# Mutational analysis of a nanobody designed against a Burkholderiales thioredoxin

The starting design was a nanobody (VHH) of 122 residues, modelled against thioredoxin from Burkholderiales. All structures and binding outcomes here were computed, and none was measured experimentally.

Target sequence: MNPALDDPDLRALLRATLAATPAGGAVICLCAAWCGTCRAYEPGFRQAAAAHPALAFRWLDVEDDADALGDLDIETFPTLVIGGADGAVRFAGPVLPQPAQITRLLHSLGL

Starting nanobody sequence: QVQLQESGGGSVQAGGSLKLSCAASGRISRVYVYGWFRQAPGQDREFVATIYSSGFTDYADSVKGRFTISRDNAKNTGYLQMNSLKPEDTAVYYCAAPVAGYSNPREGDYYWGQGTQVTVSS

Predicted structure:
């Protein structure tokens, strides 16, 4: 699935994240604790968060945090939702499970 | 059940061009992201390029301006057009993709191809 950037559940997720942690933008990872790829990805996600202190990084478990996802249908992991301080989604979708790609993607999105 | 197969590698003179393909086959509903990586002898595998489902692209600095990644969703195929090739581009090139299969979406099926050799001689 290629989620639409104007999906209201994506906007709500991004805006709730920024309301809880005001920042220049947010990077949200959608994953699951039982997923081996996710477990291997998480340390690099935290390193990227430390490297970008002006951005809010949020890790969500699709089962434990299902209320935050609304009707979003997440087909594969890891999936990122990225947006700016204006609450507009700039990227949403599956990514390679290569944490170094987070910094590259943020640069390409102007964050 | 799912396979990624790279093709299009070979030997060229410096300044030449090659186009690599990454064909996904098997029980596939979609390919979300194509990534290209390369590994020269004695080196770690390094990032080359990524194309996302949105069409958004990213490149390693060393190939920017010379390589173009693209995709054909109808064929479940990603491409890497490599122009102005240099001897330093010599490597085995690997395609990687997370693929939605008919299996459990929770794990996210993530595949690598076997690689295709690119050799650039001066």
């Amino acid at each position: 699935m290629n989620p639409a950037l104007d999906d209201p559940d994506l906007r709500a997720l991004l805006r709730a994240t920024l309301a809880a942690t005001p920042a220049g933008g947010a990077v949200i990872c959608l994953c699951a604790a039982w997923c081996g790829t996710c477990r291997a990805y998480e340390p690099g996600f935290r390193q990227a968060a430390a490297a970008h202190p002006a951005l809010a990084f949020r890790w969500l478990d699709v089962e434990d945090d299902a209320d935050a996802l609304g009707d979003l249908d997440i087909e594969t992991f890891p999936t990122l939702v990225i947006g700016g301080a204006d609450g507009a989604v700039r990227f949403a979708g599956p990514v390679l499970p290569q944490p170094a790609q987070i910094t590259r993607l943020l640069h390409s999105l102007g964050l | 059940q799912v396979q990624l197969q790279e093709s299009g590698g070979g030997s060229v003179q410096a300044g030449g061009s090659l186009k690599l393909s990454c064909a996904a086959s098997g029980r596939i509903s979609r390919v979300y992201v194509y990534g290209w990586f390369r590994q020269a002898p004695g080196q770690d595998r390094e990032f080359v390029a990524t194309i996302y489902s949105s069409g958004f692209t990213d490149y390693a600095d060393s190939v920017k301006g010379r390589f173009t990644i693209s995709r054909d969703n109808a064929k479940n195929t990603g491409y890497l057009q490599m122009n102005s090739l240099k001897p330093e581009d010599t490597a085995v090139y690997y395609c990687a993709a997370p693929v939605a299969g008919y299996s459990n979406p929770r794990e996210g099926d993530y595949y690598w191809g076997q690689g295709t050799q690119v050799t650039v001689s001066s």

Numbering is sequential along each chain rather than by an antibody scheme, and residues belong to the nanobody unless marked as the target's.

In CDR1, R30 and Y32 engaged target E75, while V33 lay against target P94, V95 and L96. Framework residues F37 and F47 covered target L96, Q98, Q101 and R104. In CDR2, Y52 and F56 met a largely hydrophobic surface around target L105, and D58 formed a salt bridge with target R104. CDR3 reached from target W34 and F77 across to target P97.

## Y52M+Y110L

Of the starting design and the Y52M+Y110L mutant, the predicted better binder was the starting design. In CDR2, M52 retained target F91 and V95 but lost L105. In CDR3, L110 retained target P97 but lost L96. The pose shifted, and F47, F56 and E107 also lost contacts. Reduced packing plausibly contributed, although the mutations could not be judged separately.

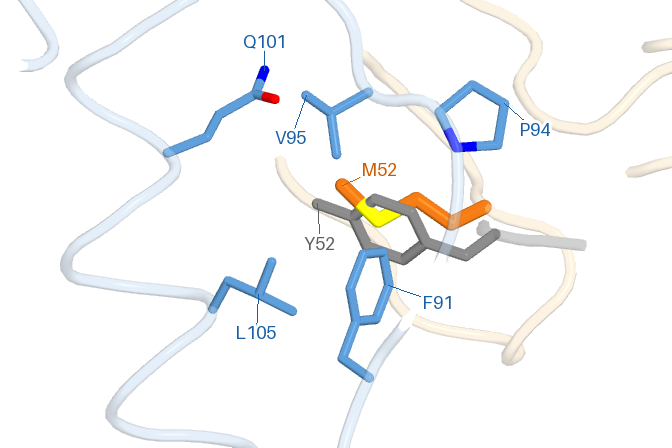
Y52M beside target F91, V95 and L105, with the old side chain gray, the new one orange and target residues blue. Only one of the repeated predictions is pictured each time, with dashes for its possible hydrogen bonds; the discussion ignores those that don't recur across predictions.

## D109E

The D109E mutant showed greatly reduced predicted binding and could not be placed reliably on the target. D109, in CDR3, had no persistent target contact, so the contacts did not explain why a slightly longer acid fared so poorly.

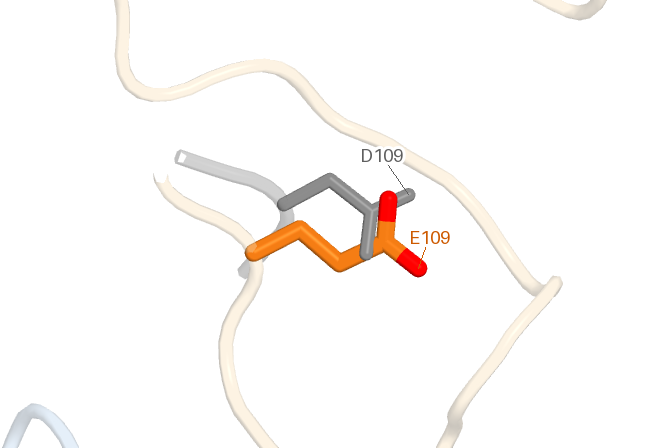
D109E, with no target residue close enough to draw.

## Y32H+S54A

With Y32H+S54A, binding was expected to fall sharply relative to the running best. Y32 had hydrogen-bonded to target E75 and rested against target E75, T76 and P94, whereas S54 in CDR2 only grazed target N2. The mutant had no dependable pose. Losing the tyrosine seemed the likelier cause, but it was not isolated.

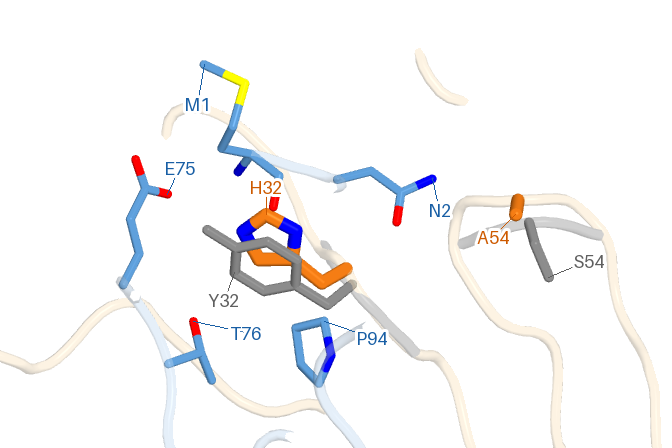
Y32H and S54A near target N2, E75, T76 and P94.

## S53D

Between the running best and the S53D mutant, the prediction favored the mutant. S53, in CDR2, had hydrogen-bonded to target N2, while D53 made no lasting contact, leaving the gain unexplained. S53D was carried forward.

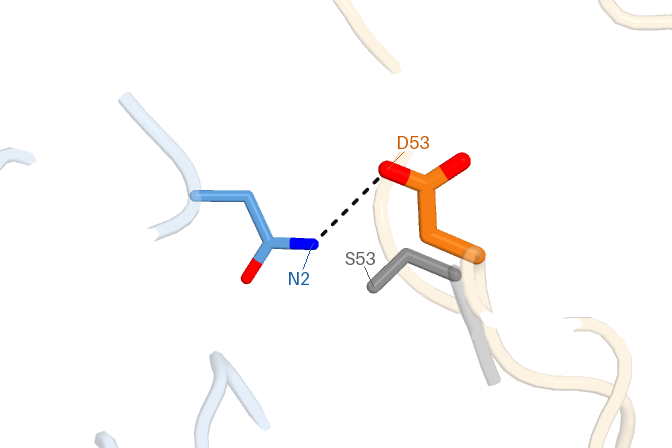
S53D beside target N2.

## Y32M

The Y32M mutant showed weaker predicted binding. In the updated running best, Y32 packed only against target P94, as did methionine. A flat ring may suit the proline better than a flexible chain does.

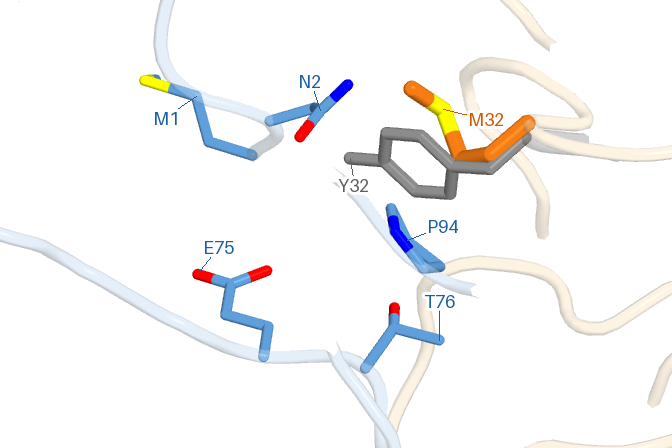
Y32M near target E75, T76 and P94.

## E107K

E107K was expected to decrease binding steeply. E107, in CDR3, had lightly touched target G36 and T37, and the mutant yielded no reliable pose. These residues begin a helix, where exposed backbone NH groups generally favor an acid, so the charge reversal may have been responsible.

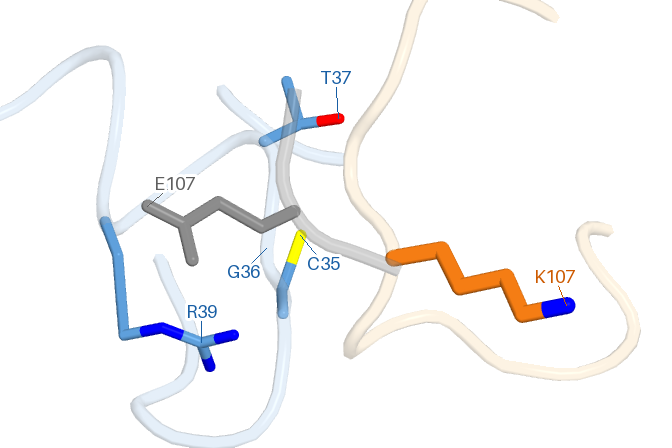
E107K laid onto the earlier design's pose, near target C35, G36, T37 and R39.

## Y32F

Neither the Y32F mutant nor the running best was predicted to bind better, and the running best was retained. F32 kept the contact with target P94 and also lay against target E75 and T76. Together with Y32M, this suggested that the ring mattered more than the hydroxyl in this background.

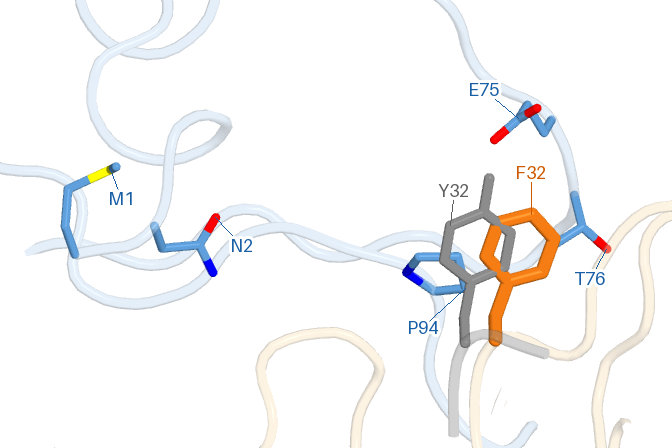
Y32F near target E75, T76 and P94.

## Y110F

The Y110F mutant showed reduced binding in the model. Both rings packed against target P97, so the contacts offered no explanation. A polar tip may be useful this close to target Q98.

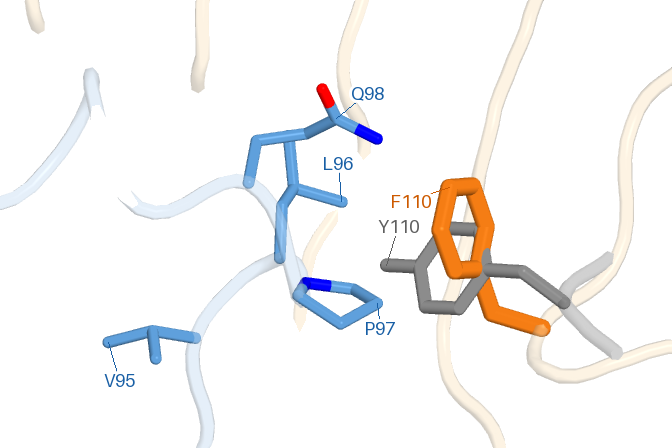
Y110F beside target L96, P97 and Q98.

## R106Y+G108I

With R106Y+G108I, binding was expected to stay about level, and the pair was not kept. In CDR3, R106 had lacked a stable contact, and tyrosine only brushed target W34. G108 had skimmed target G36, T37 and A40, whereas isoleucine pressed against target T76. T50 and D58 gained hydrogen bonds to target Q101 and S108, respectively, without evident net benefit.

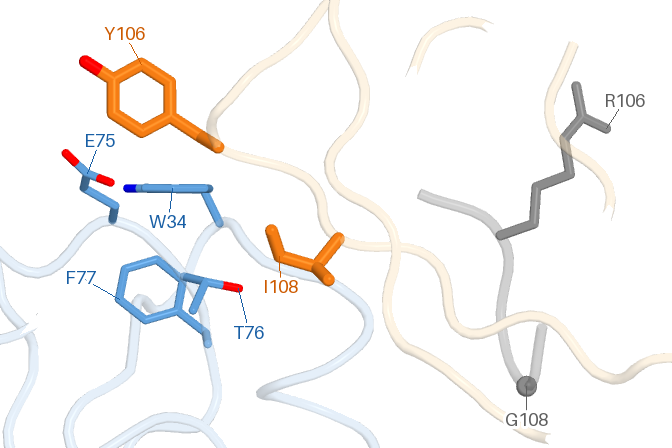
G108I and R106Y near target W34, T76 and F77, with the old binder laid onto the new pose.

## G108A

Of the running best and the G108A mutant, the mutant was the better predicted binder. Alanine made only light contact, with target T37 and T76, but the R106 backbone gained a hydrogen bond to target T76, and D58 gained one to target S108. Replacing flexible glycine may have steadied CDR3. G108A joined S53D in the running best.

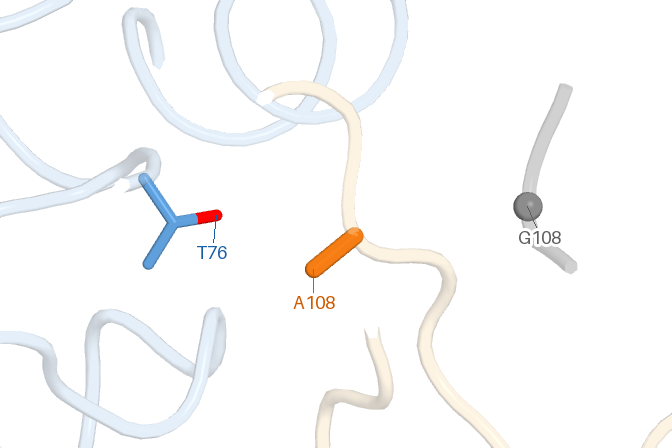
G108A beside target T76, with the old binder laid onto the new pose.

## A100S

The A100S mutant showed essentially unchanged predicted binding and was not retained. Neither residue at this CDR3 position consistently reached the target, although D53 gained a hydrogen bond to target N2.

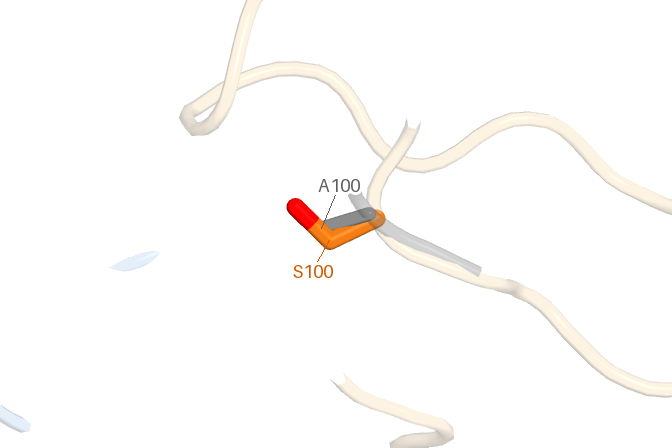
A100S, with no target residue within drawing range.

## D58H+P105Q

D58H+P105Q was expected to weaken binding severely, and no trustworthy pose emerged. D58 had paired with target R104 and hydrogen-bonded to target S108, while P105 in CDR3 had just touched target E75 and T76. Histidine lacks the negative charge for that salt bridge, and glutamine lacks proline's backbone constraint. Either change could have contributed.

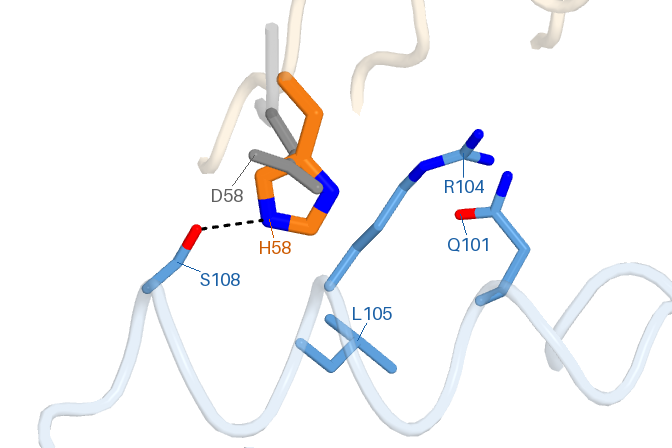
D58H near target Q101, R104, L105 and S108.

## R106V

Compared with the R106V mutant, the running best was predicted to bind better. R106 by now packed against target F77 and hydrogen-bonded to the backbone of target I74 and, through its own backbone, to target T76. Valine touched target W34 and F77 but made neither bond, and F56 and Y110 also lost packing. A short nonpolar side chain apparently could not replace arginine's polar reach.

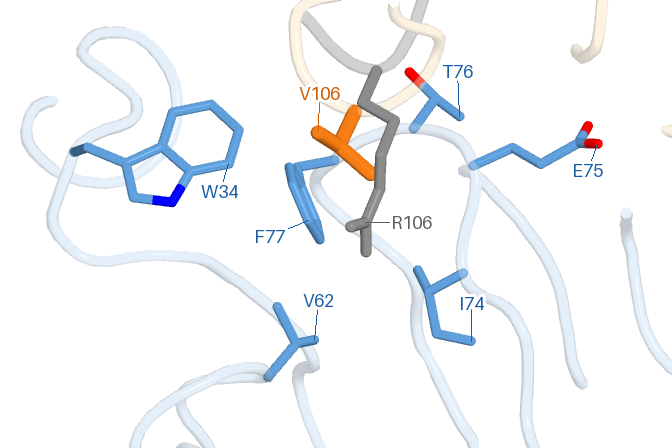
R106V among target W34, I74, T76 and F77.

## P98L+Y110E

The P98L+Y110E mutant showed greatly improved predicted binding. In CDR3, P98 had only grazed target V95 and L96, whereas leucine packed against target P94 and V95. E110 gave up tyrosine's contact with target L96 but kept the packing on target P97 and Q98 and the hydrogen bond to the latter. T50, P105 and A108 also gained contacts.

Leucine plausibly filled the hydrophobic patch better while glutamate preserved a polar tip, but neither was tested alone. Both mutations were carried forward.

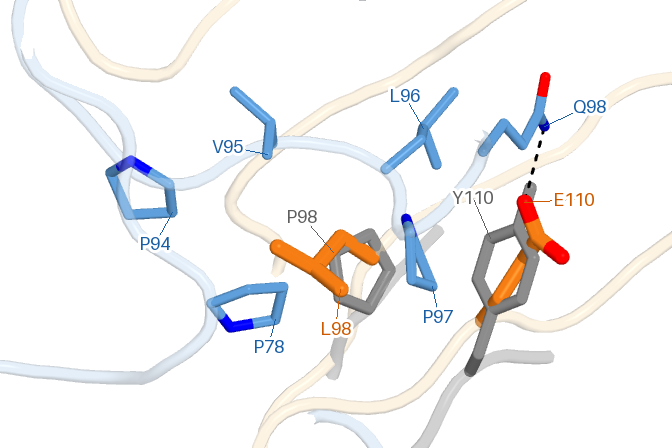
Y110E and P98L along target P94, V95, L96, P97 and Q98.

## D53V+Y59K

With D53V+Y59K, binding was expected to remain about level, and the running best stood. D53 had hydrogen-bonded to target N2 but sat near the like charge of target E75. Valine removed both features, which may have offset each other, and barely reached target N2 and P94. In CDR2, K59 kept tyrosine's hydrogen bond to target R104, as befits a bond made by the backbone. T50 lost its bond to target Q101.

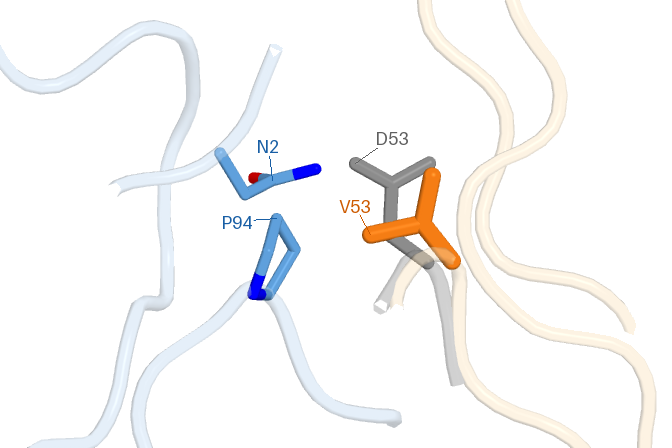
D53V near target N2 and P94.

## Y32I+G35I

Of the running best and the Y32I+G35I mutant, the running best was by far the better predicted binder. I32 stayed against target T76 and P94 but lost the packing and hydrogen bond that Y32 now made with target E75. In CDR1, I35 pressed on target L96, which glycine had scarcely touched. L98 and E107 gained contacts, but V33 lost target V95 and L96, and F37 lost target L96. Crowding at position 35, loss of the ring, or both could account for the result.

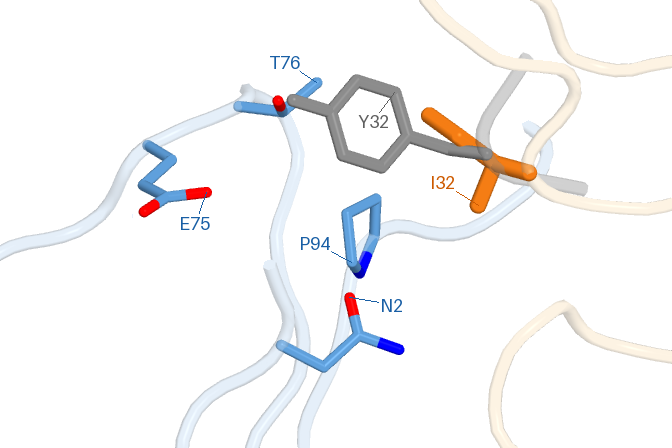
Y32I near target E75, T76 and P94.

## D109E

In the current background, the D109E mutant showed roughly unchanged predicted binding and was not kept. D109 now hydrogen-bonded to target T37, which glutamate merely brushed. The contrast with its large penalty in the starting design suggested that the improved interface tolerated the change better.

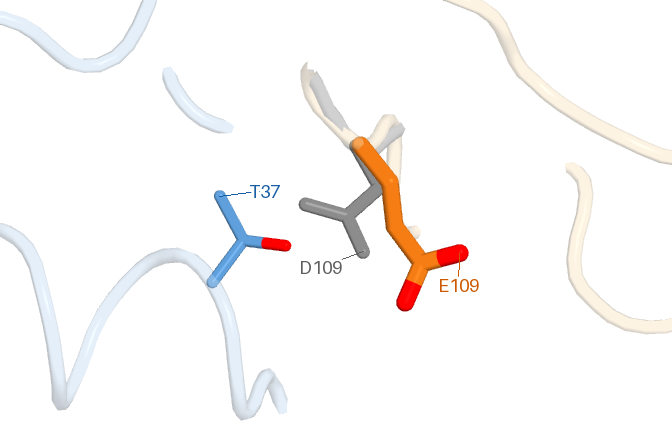
D109E beside target T37.

## Y52E+T57S

Y52E+T57S was expected to lower binding drastically. E52 retained target F91 but lost V95 and L105, while position 57 in CDR2 had no persistent contact before or after. E107 gained packing on target W34, but Y32, T50 and L98 all lost interactions. A charge on this hydrophobic patch was the probable cause, though it was not tested alone.

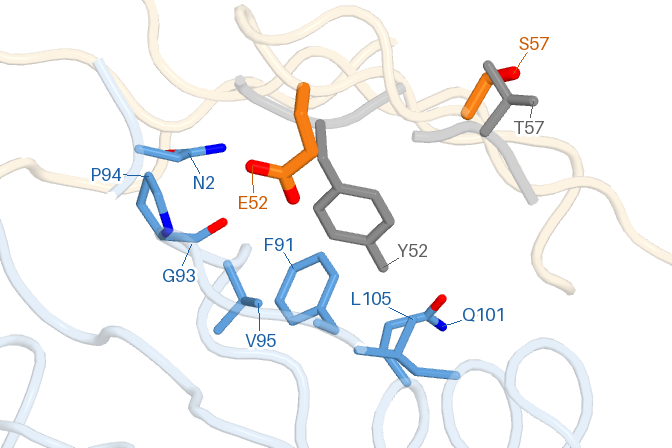
Y52E and T57S near target F91, V95 and L105.

## Final design

The best design carried S53D+P98L+G108A+Y110E. It was predicted to bind far better than the starting design, and its interface was modelled with confidence.

Final nanobody sequence: QVQLQESGGGSVQAGGSLKLSCAASGRISRVYVYGWFRQAPGQDREFVATIYDSGFTDYADSVKGRFTISRDNAKNTGYLQMNSLKPEDTAVYYCAALVAGYSNPREADEYWGQGTQVTVSS

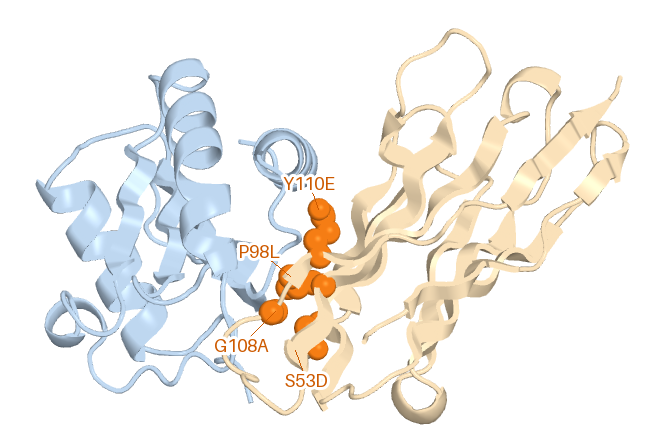
The final complex, with the target pale blue, the binder pale orange and side chains that differ from the start as orange spheres.

## What the predictions favor

The predictions favored broad hydrophobic coverage of target F91, P94, V95, L96 and L105, supplied by V33, F37, Y52, F56 and L98. Position 32 preferred tyrosine or phenylalanine against target P94. Around this core, R30 paired with target E75, D58 paired with target R104, and a polar-tipped residue at 110 met target Q98.

CDR3 was best served by arginine at 106, an acid at 107 facing target G36 and T37, and alanine at 108, with backbone hydrogen bonds to target T76 and F77. Positions 53, 59 and 100 tolerated the substitutions tried.

The predictions argued against methionine at 32, valine at 106, lysine at 107 and phenylalanine at 110. Less certainly, because the mutations came in pairs, they also argued against replacing Y52 or D58 and against adding bulk at 35.